Interviewer: The target is a DUF5678 domain-containing protein from Gemmataceae: MSAPDPSGPATATAAPPDPTPADADALFASAFWFDTHATAELIEPYRGMHVAILGEQIIDADSDKESLFRRLDAQDALPPYRVLIRYVPTEEEAWSGLW

The starting antibody Fv, numbered sequentially along each chain, is: VH: QVQLQESGPGLVKPSETLSLTCTVSGGSISSSGYGWGWIRQPPGKGLEWIGSISRSGRTSYNPSLKSRVTISVDTSKNQFSLKMNSMTAADTAVYYCARDGDDGGEIGFYLNETYFAYWGQGTLVTVSS VL: QSALTQPPSVSGAPGQRVAISCTGSSANIGFSDSVHWYQQLPRTAPKLLIYGSTSRASGVPDRFSGSQSGTSASLVITGLQPEDEADYFCQSFDIRQFALVFGTGTKVTVL

Here is the predicted structure of the unmutated complex.
């Protein structure tokens, strides 16, 4: 059972639903999944990009954060408080952070 | 250099609505890709986030204030605004507007990446009869 | 109540090292893995000092450094100067509240 999409057919003045404890739990689960499955095979296509994660899936990615968010905002079916955004560093950025 | 300046009444009566405006100069709200926020500080106390509007135009509000707060943008005047209903003495504070850093988030977690790189000078709002 | 906890005050003599702790929870510092720090001089607006736990904002001297471990973060000032006397606030995001949260604030006094 998902909360109504704040960008859906509701009036422009309708307040979006509040996030719930279940929304936070879903985001924790996605973060844990991503952190434990961020193997070279998974993340290599996404280096230097922002990734959008829903459940245990990368559902979209873009190096331009604004473009990514515009596409996500256009998807009425997406649950409003369950999409996790993470940045995947380039090899250069990841290497410099170790030193 | 981006500069932010708060304007609005310094005195508000109890139960009335506060309206503040932040004027942005040295950069454009509509083309910048940044988010914009309101933060307040009661005299001698700490900072409290009121709410923000993201680069995509989504608003987020402190749950403790959400029922009485509205943030909006007027791109033609390069301004964003705070409206807070039902003011009480507990709302007496210095009110700051601010711009976030380059890497602010959106949808879902985008607030967890937000920090405030530039701040206005602040304006004292006193709620008194 | 959902604020991040900081000591109310710390003090040191010029040239000494002071550290300011910022204590949170798994719902804020522990989740976001990112803590920001602000310096507020008397009667002025806050100024960004550290972002992303460790990165200094432009123009901030390298005697200011930040770190994070688990659900806590720390701001360290080495070579303490009289002009460092100010209030310092940490900030994170709390996923349970879906809100930005600030620390309770620490006054640094230079003796």
């Amino acid at each position: 059972m998902s909360a109504p999409d704040p960008s859906g057919p509701a009036t422009a003045t309708a307040a979006p639903p509040d996030p719930t404890p279940a929304d936070a739990d879903a985001l924790f689960a996605s973060a844990f999944w991503f952190d434990t499955h961020a193997t070279a095979e998974l993340i290599e296509p996404y280096r230097g990009m922002h990734v959008a994660i829903l459940g245990e899936q990368i559902i979209d990615a873009d190096s331009d954060k604004e473009s990514l968010f515009r596409r996500l905002d256009a998807q009425d079916a997406l649950p409003p408080y369950r999409v996790l955004i993470r940045y995947v560093p380039t090899e250069e950025e990841a290497w410099s952070g170790l030193w | 250099q981006v500069q932010l300046q708060e304007s609005g009444p310094g005195l508000v009566k109890p139960s009335e609505t506060l309206s503040l405006t932040c004027t942005v100069s040295g950069g454009s709200i509509s083309s910048s890709g940044y988010g914009w926020g309101w933060i307040r500080q009661p005299p001698g106390k700490g900072l409290e986030w009121i709410g923000s509007i993201s680069r995509s135009g989504r608003t987020s509000y402190n749950p403790s204030l959400k029922s009485r707060v509205t943030i909006s943008v007027d791109t033609s005047k390069n301004q964003f605004s705070l409206k807070m209903n039902s003011m009480t003495a507990a709302d007496t504070a210095v009110y700051y507007c601010a711009r976030d850093g380059d890497d602010g988030g959106e949808i879902g977690f985008y607030l967890n990446e937000t920090y405030f790189a530039y701040w206005g000078q602040g304006t004292l709002v006193t709620v008194s009869s | 109540q959902s604020a991040l906890t900081q000591p109310p005050s710390v003090s040191g003599a010029p040239g000494q090292r002071v550290a300011i702790s910022c204590t949170g929870s798994s719902a804020n510092i522990g989740f976001s893995d990112s803590v920001h720090w602000y310096q507020q001089l008397p009667r002025t607006a806050p100024k960004l000092l550290i972002y992303g736990s460790t990165s200094r904002a432009s123009g901030v001297p390298d005697r200011f450094s930040g770190s994070q471990s688990g659900t806590s973060a720390s701001l360290v000032i080495t070579g303490l100067q009289p002009e460092d006397e100010a209030d310092y606030f940490c900030q994170s995001f709390d996923i349970r509240q879906f809100a930005l949260v600030f620390g309770t604030g620490t006054k640094v006094t230079v003796l």

Where does it sit?

Designer: Light-chain Phe31, Ile95 and Phe98 cover a hydrophobic patch around the target's helical Leu27 and Phe28. Heavy-chain CDR-H3 lies near target Lys65, Phe69 and Asp73. These structures and all the outcomes are computed predictions, with no binding measured.

Interviewer: How do you characterise heavy-chain Gly104 to Phe with Ile107 to Thr?

Designer: Predicted binding is essentially unchanged. The new CDR-H3 ring rests against target Lys65 and Phe69, while position 107 has no lasting contact either way. The starting design remains the parent sequence.

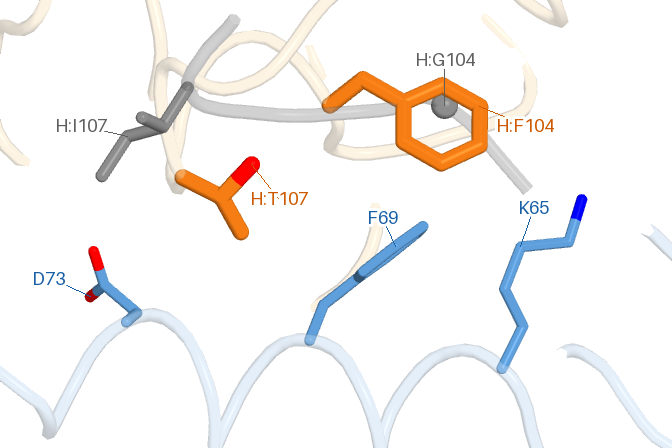
Heavy-chain Gly104 to Phe and Ile107 to Thr near target Lys65, Phe69 and Asp73, with the old binder overlaid on the new pose, old side chains gray, new ones orange and target residues blue. These views use one predicted model apiece and draw its polar contacts as dashes; the text goes by what most predictions agree on, which may be fewer bonds.

Interviewer: Are heavy-chain Arg58 to Leu, Gly105 to Asp and Asn112 to Tyr expected to increase affinity?

Designer: No, a large decrease is expected. The original residues have little or no contact, and the variant cannot be placed reliably, so the cause is unclear.

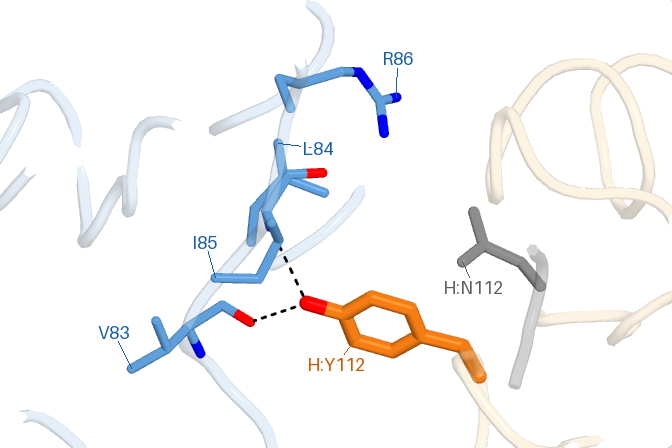
Heavy-chain Asn112 to Tyr beside target Val83, Leu84, Ile85 and Arg86.

Interviewer: Quick check on heavy-chain Glu106 to Arg with light-chain Phe98 to Leu: gain, loss, or wash?

Designer: A predicted loss. Arginine removes a like-charge pairing with target Asp73 but finds no partner. In CDR-L3, Phe98 covers target Pro19, Ala24, Leu27 and Tyr81, whereas leucine reaches only Pro19, which may leave the patch underfilled.

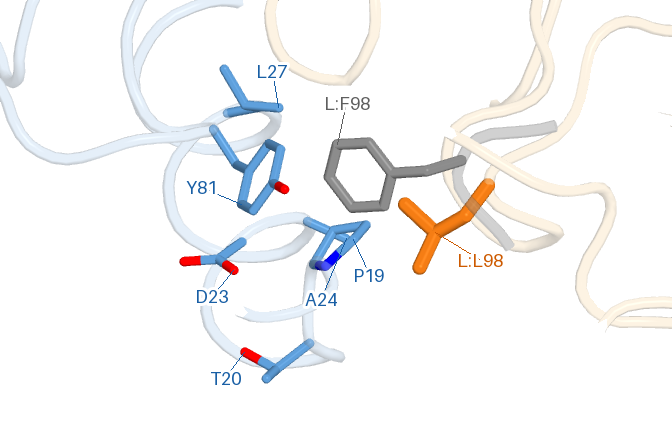
Light-chain Phe98 to Leu among target Pro19, Ala24, Leu27 and Tyr81.

Interviewer: Characterise light-chain Ile95 to Val with Phe98 to Trp.

Designer: Improved binding is predicted, and this becomes the parent sequence. Valine preserves the contacts with target Ala24, Leu27 and Phe28. Tryptophan gives up Ala24 but holds Pro19, Leu27 and Tyr81. Its broader ring may fit better, though neither mutation is isolated.

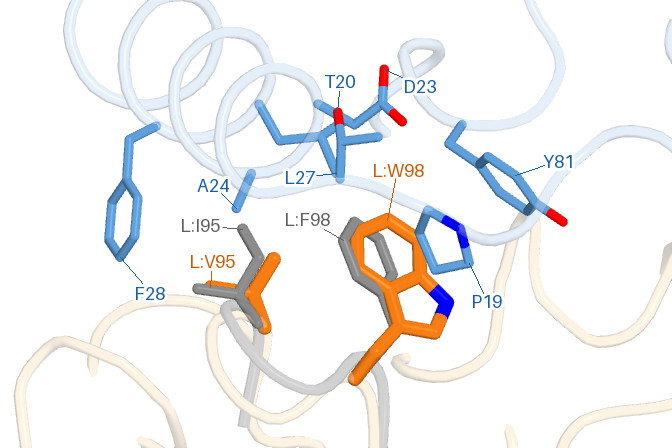
Light-chain Ile95 to Val and Phe98 to Trp near target Pro19, Leu27, Phe28 and Tyr81.

Interviewer: Should heavy-chain Glu106 to Asp with Phe109 to Tyr raise affinity?

Designer: No real change is expected. Asp106 hydrogen-bonds through its backbone to target Asp73, while Tyr109 keeps target Tyr81 but loses Pro80. The binder shifts, breaking heavy-chain Asp102's salt bridge to target Lys65, so the effects may cancel.

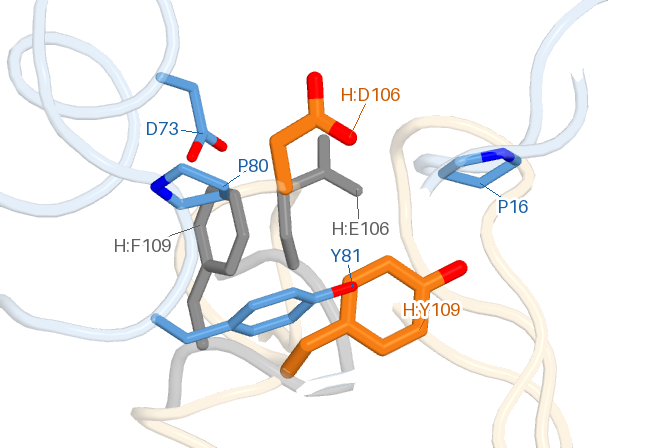
Heavy-chain Glu106 to Asp and Phe109 to Tyr near target Asp73, Pro80 and Tyr81.

Interviewer: Heavy-chain Arg55 to Leu with light-chain Val95 to Tyr: gain, loss, or wash?

Designer: A modelled loss. Position 55 stays clear of the target. Tyr95 loses target Leu27, and neighbouring Arg96 loses its hold on target Asp25 and Phe28. Tyrosine may be too bulky where isoleucine and valine fit.

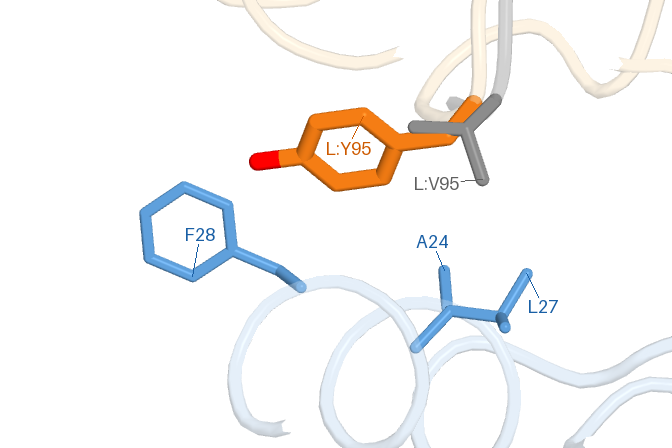
Light-chain Val95 to Tyr beside target Ala24, Leu27 and Phe28.

Interviewer: How do heavy-chain Ser56 to Arg, Gly57 to Ala and Tyr110 to Met fare?

Designer: Computed binding is about the same. The two CDR-H2 mutations add only a glancing contact with target Asp76. Methionine gives up Tyr110's packing against target Phe69, Leu72 and Ile85, which suggests that packing is dispensable here.

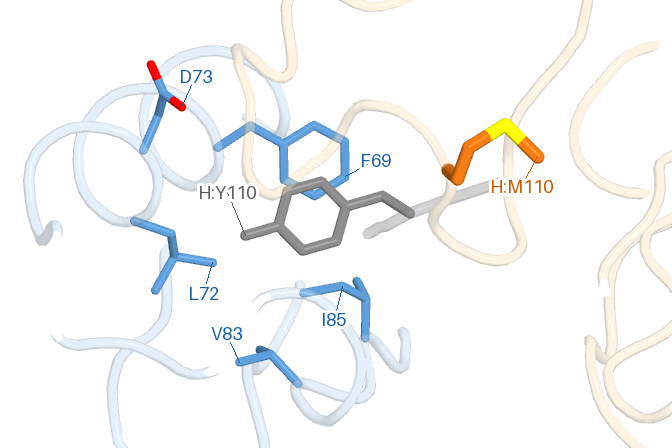
Heavy-chain Tyr110 to Met near target Phe69, Leu72 and Ile85.

Interviewer: Is an affinity increase expected from light-chain Phe31 to Gln with Ser32 to Asp?

Designer: No, a steep drop is expected. In CDR-L1, glutamine keeps target Phe28 and the backbone hydrogen bond to Arg86, but loses Leu27, Ala31 and Leu84. Asp32 gains a salt bridge to target Arg86, yet polar side chains may be costly beside this greasy patch.

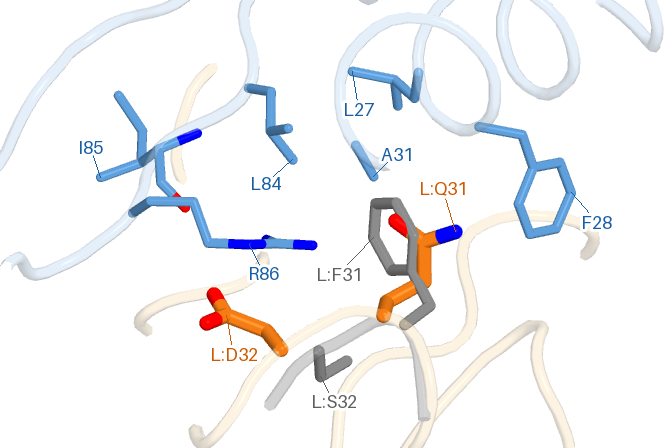
Light-chain Phe31 to Gln and Ser32 to Asp near target Leu27, Phe28, Leu84 and Arg86.

Interviewer: Gain, loss, or wash for heavy-chain Ser54 to Phe with light-chain Arg96 to Ser?

Designer: A predicted wash. Position 54 has no stable contact either way. Ser96 drops the salt bridge to target Asp25 and only brushes Phe28, so that bridge seems optional, though new CDR-H3 contacts may compensate.

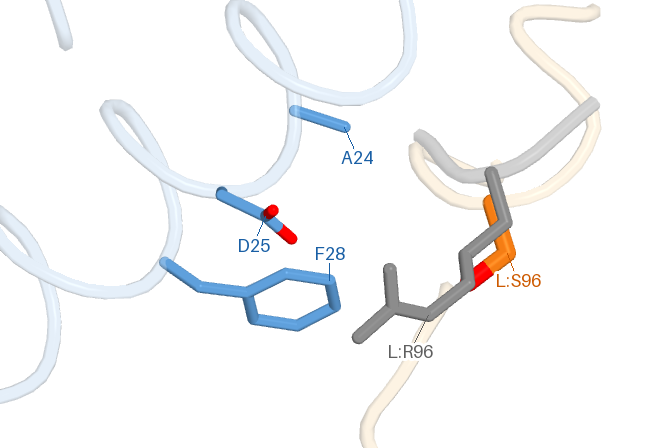
Light-chain Arg96 to Ser beside target Ala24, Asp25 and Phe28.

Interviewer: Characterise heavy-chain Glu113 to Leu with light-chain Phe31 to Val and Ser32 to Val.

Designer: Predicted binding improves, giving a new parent sequence. Leu113 keeps target Ile85 but loses Phe69 and the Lys65 salt bridge. Val31 sheds the same contacts as glutamine, Val32 grazes target Ile85 and Arg86, and light-chain Gly30 gains a backbone hydrogen bond to Arg86. Nonpolar character may matter more than size in this loop, but the credit cannot be separated.

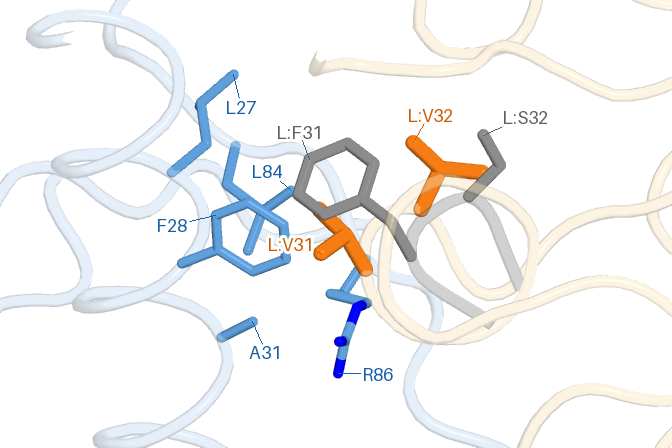
Light-chain Phe31 to Val and Ser32 to Val near target Leu27, Phe28 and Arg86.

Interviewer: Should heavy-chain Gly108 to Val with Leu113 to Glu increase affinity?

Designer: Yes, an increase is expected, and both carry forward. Glu113 regains the salt bridge to target Lys65 and the packing against Phe69, suggesting the previous gain came from the light-chain pair. Val108 has no persistent contact, though it might stiffen the loop.

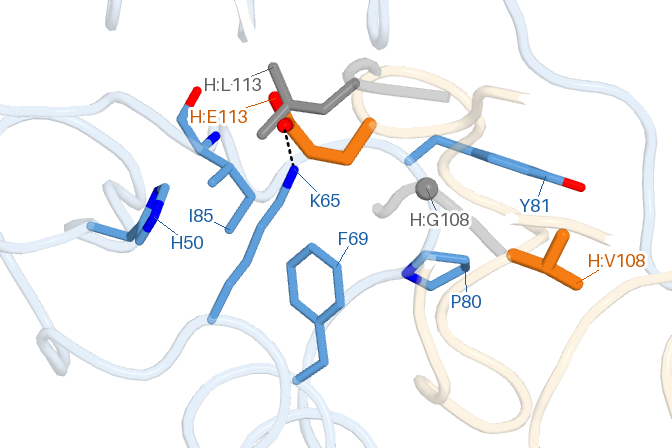
Heavy-chain Gly108 to Val and Leu113 to Glu near target Lys65, Phe69, Tyr81 and Ile85.

Interviewer: Quick check on heavy-chain Ile107 to Ser with Asn112 to Ile?

Designer: A large predicted loss. In this parent sequence, Ile107 nestles against target Phe69 and Leu72. Serine hydrogen-bonds to target Asp73 but loses that packing, and Ile112 loses faint contacts with target Val83 through Ile85. Heavy-chain Asp102 and Asp103 also release target Lys65 and Glu66, so the loop may be seated less well.

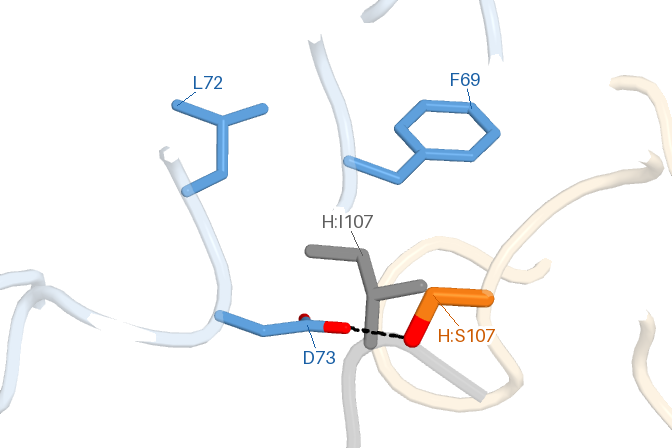
Heavy-chain Ile107 to Ser beside target Phe69, Leu72 and Asp73.

Interviewer: Characterise heavy-chain Tyr110 to Asp with light-chain Trp98 to Ser.

Designer: Modelled binding is severely impaired. Tyr110 now lies against target Pro80 and Tyr81, while Trp98 covers target Pro19, Asp23, Leu27 and Tyr81. Their small, polar replacements make only fleeting contact, probably leaving that surface uncovered.

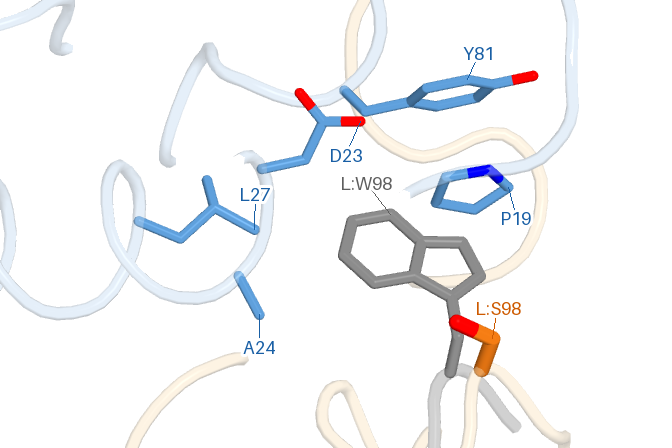
Light-chain Trp98 to Ser among target Pro19, Asp23, Leu27 and Tyr81.

Interviewer: Would heavy-chain Tyr34 to Phe with Ser56 to Phe be expected to help?

Designer: No, a decrease is expected. Position 34, in CDR-H1, loses a faint contact with target Glu66, and Phe56 just skims target Asp73. The effect may be indirect, since the binder moves and CDR-H3 loses its bonds to target Lys65 and Glu66.

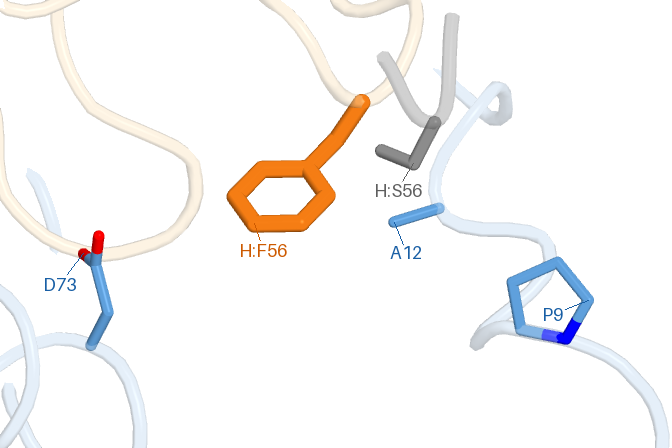
Heavy-chain Ser56 to Phe with target Pro9, Ala12 and Asp73.

Interviewer: Heavy-chain Ser32 to Gly, Asp102 to Glu and Val108 to Ile: gain, loss, or wash?

Designer: A computed loss. Position 32 stays out of contact, Glu102 keeps target Lys65 and Phe69, and Ile108 adds Tyr81. These contacts don't explain it, though light-chain Val31 slips off target Leu27, which it reaches in the parent sequence.

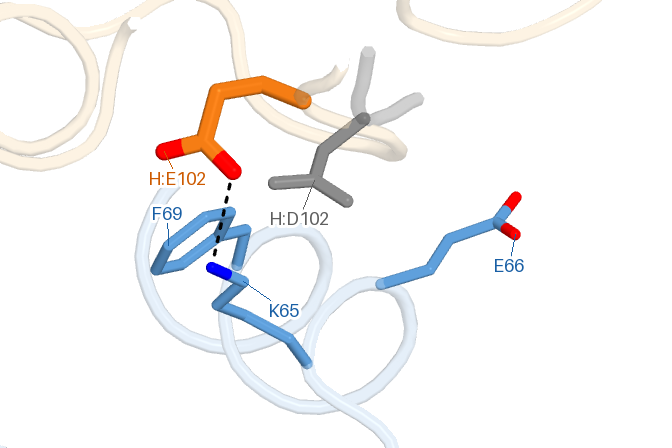
Heavy-chain Asp102 to Glu beside target Lys65, Glu66 and Phe69.

Interviewer: Characterise heavy-chain Ile107 to Ser and Val108 to Ile with light-chain Thr54 to Ile.

Designer: Impaired binding is predicted. Ile54 picks up target Glu93 and Ile108 grazes target Pro16, but Ser107 again loses target Phe69 and Leu72. That points to hydrophobic packing at 107 mattering once the loop sits this way, unlike in the starting design, which tolerates threonine.

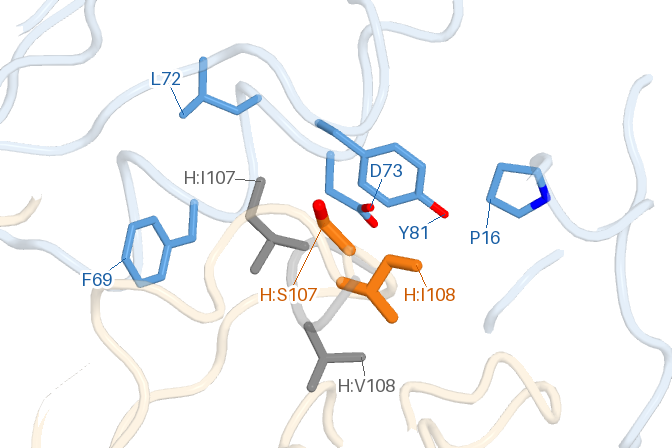
Heavy-chain Ile107 to Ser and Val108 to Ile near target Pro16, Phe69, Leu72 and Asp73.

Interviewer: Is light-chain Val32 to Ala with Asp33 to Trp expected to raise affinity?

Designer: No, a sharp decrease is expected. Ala32 meets target Arg86, while position 33 leaves it for Leu27 and Leu84. Light-chain Val31 and Val95 both lose target Leu27, and Gly30 loses its hydrogen bond to Arg86. The tryptophan seems to crowd out its neighbours.

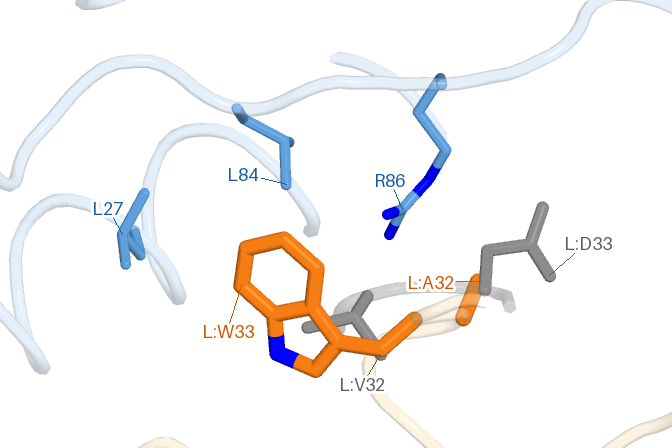
Light-chain Val32 to Ala and Asp33 to Trp near target Leu27, Leu84 and Arg86.

Interviewer: Gain, loss, or wash for heavy-chain Arg55 to Gln with Tyr115 to Leu?

Designer: A large predicted loss. Position 55 has no steady contact, and Tyr115 merely brushes target Lys65, so direct contacts explain little. CDR-H3 again releases target Lys65 and Glu66, hinting that one of these residues supports the loop.

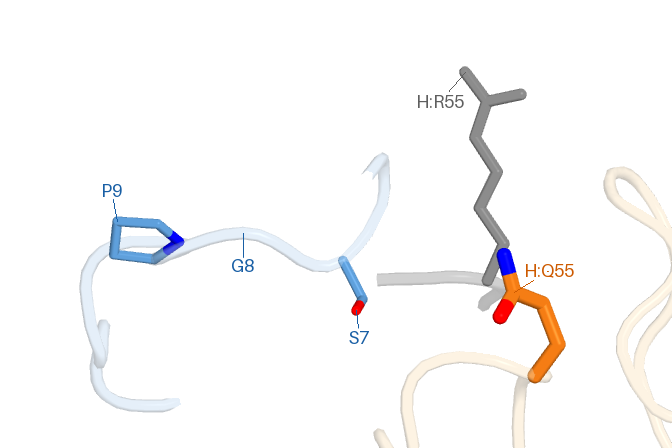
Heavy-chain Arg55 to Gln with target Ser7, Gly8 and Pro9.

Interviewer: Which design comes out best?

Designer: The one with heavy-chain Val108 and light-chain Val31, Val32, Val95 and Trp98, predicted to bind far better than the start: VH: QVQLQESGPGLVKPSETLSLTCTVSGGSISSSGYGWGWIRQPPGKGLEWIGSISRSGRTSYNPSLKSRVTISVDTSKNQFSLKMNSMTAADTAVYYCARDGDDGGEIVFYLNETYFAYWGQGTLVTVSS VL: QSALTQPPSVSGAPGQRVAISCTGSSANIGVVDSVHWYQQLPRTAPKLLIYGSTSRASGVPDRFSGSQSGTSASLVITGLQPEDEADYFCQSFDVRQWALVFGTGTKVTVL

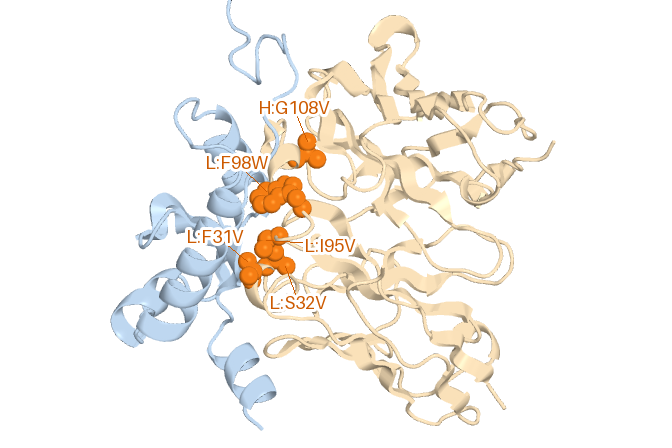
The final complex, with the target pale blue, the binder pale orange and side chains that differ from the start as orange spheres.

Interviewer: What does this target want from a binder?

Designer: The predictions favor compact nonpolar residues at light-chain 31 and 95 against target Leu27 and Phe28, and a large aromatic at 98 against Pro19 and Tyr81. The CDR-L1 backbone should stay hydrogen-bonded to target Arg86.

On the heavy chain, they favor hydrophobic Ile107 against target Phe69 and Leu72, with acidic Asp102 and Glu113 around Lys65. The best model also pairs heavy-chain Asp103 with target Arg70 and framework Lys66 with target Asp18, though neither is varied.

They disfavor polar replacements over the hydrophobic patch, shrinking light-chain 98, and bulky rings at light-chain 33 or 95. Heavy-chain residues with little target contact also need care, since changing them can unseat CDR-H3. All these mutations come in groups, so each position's preference remains an inference.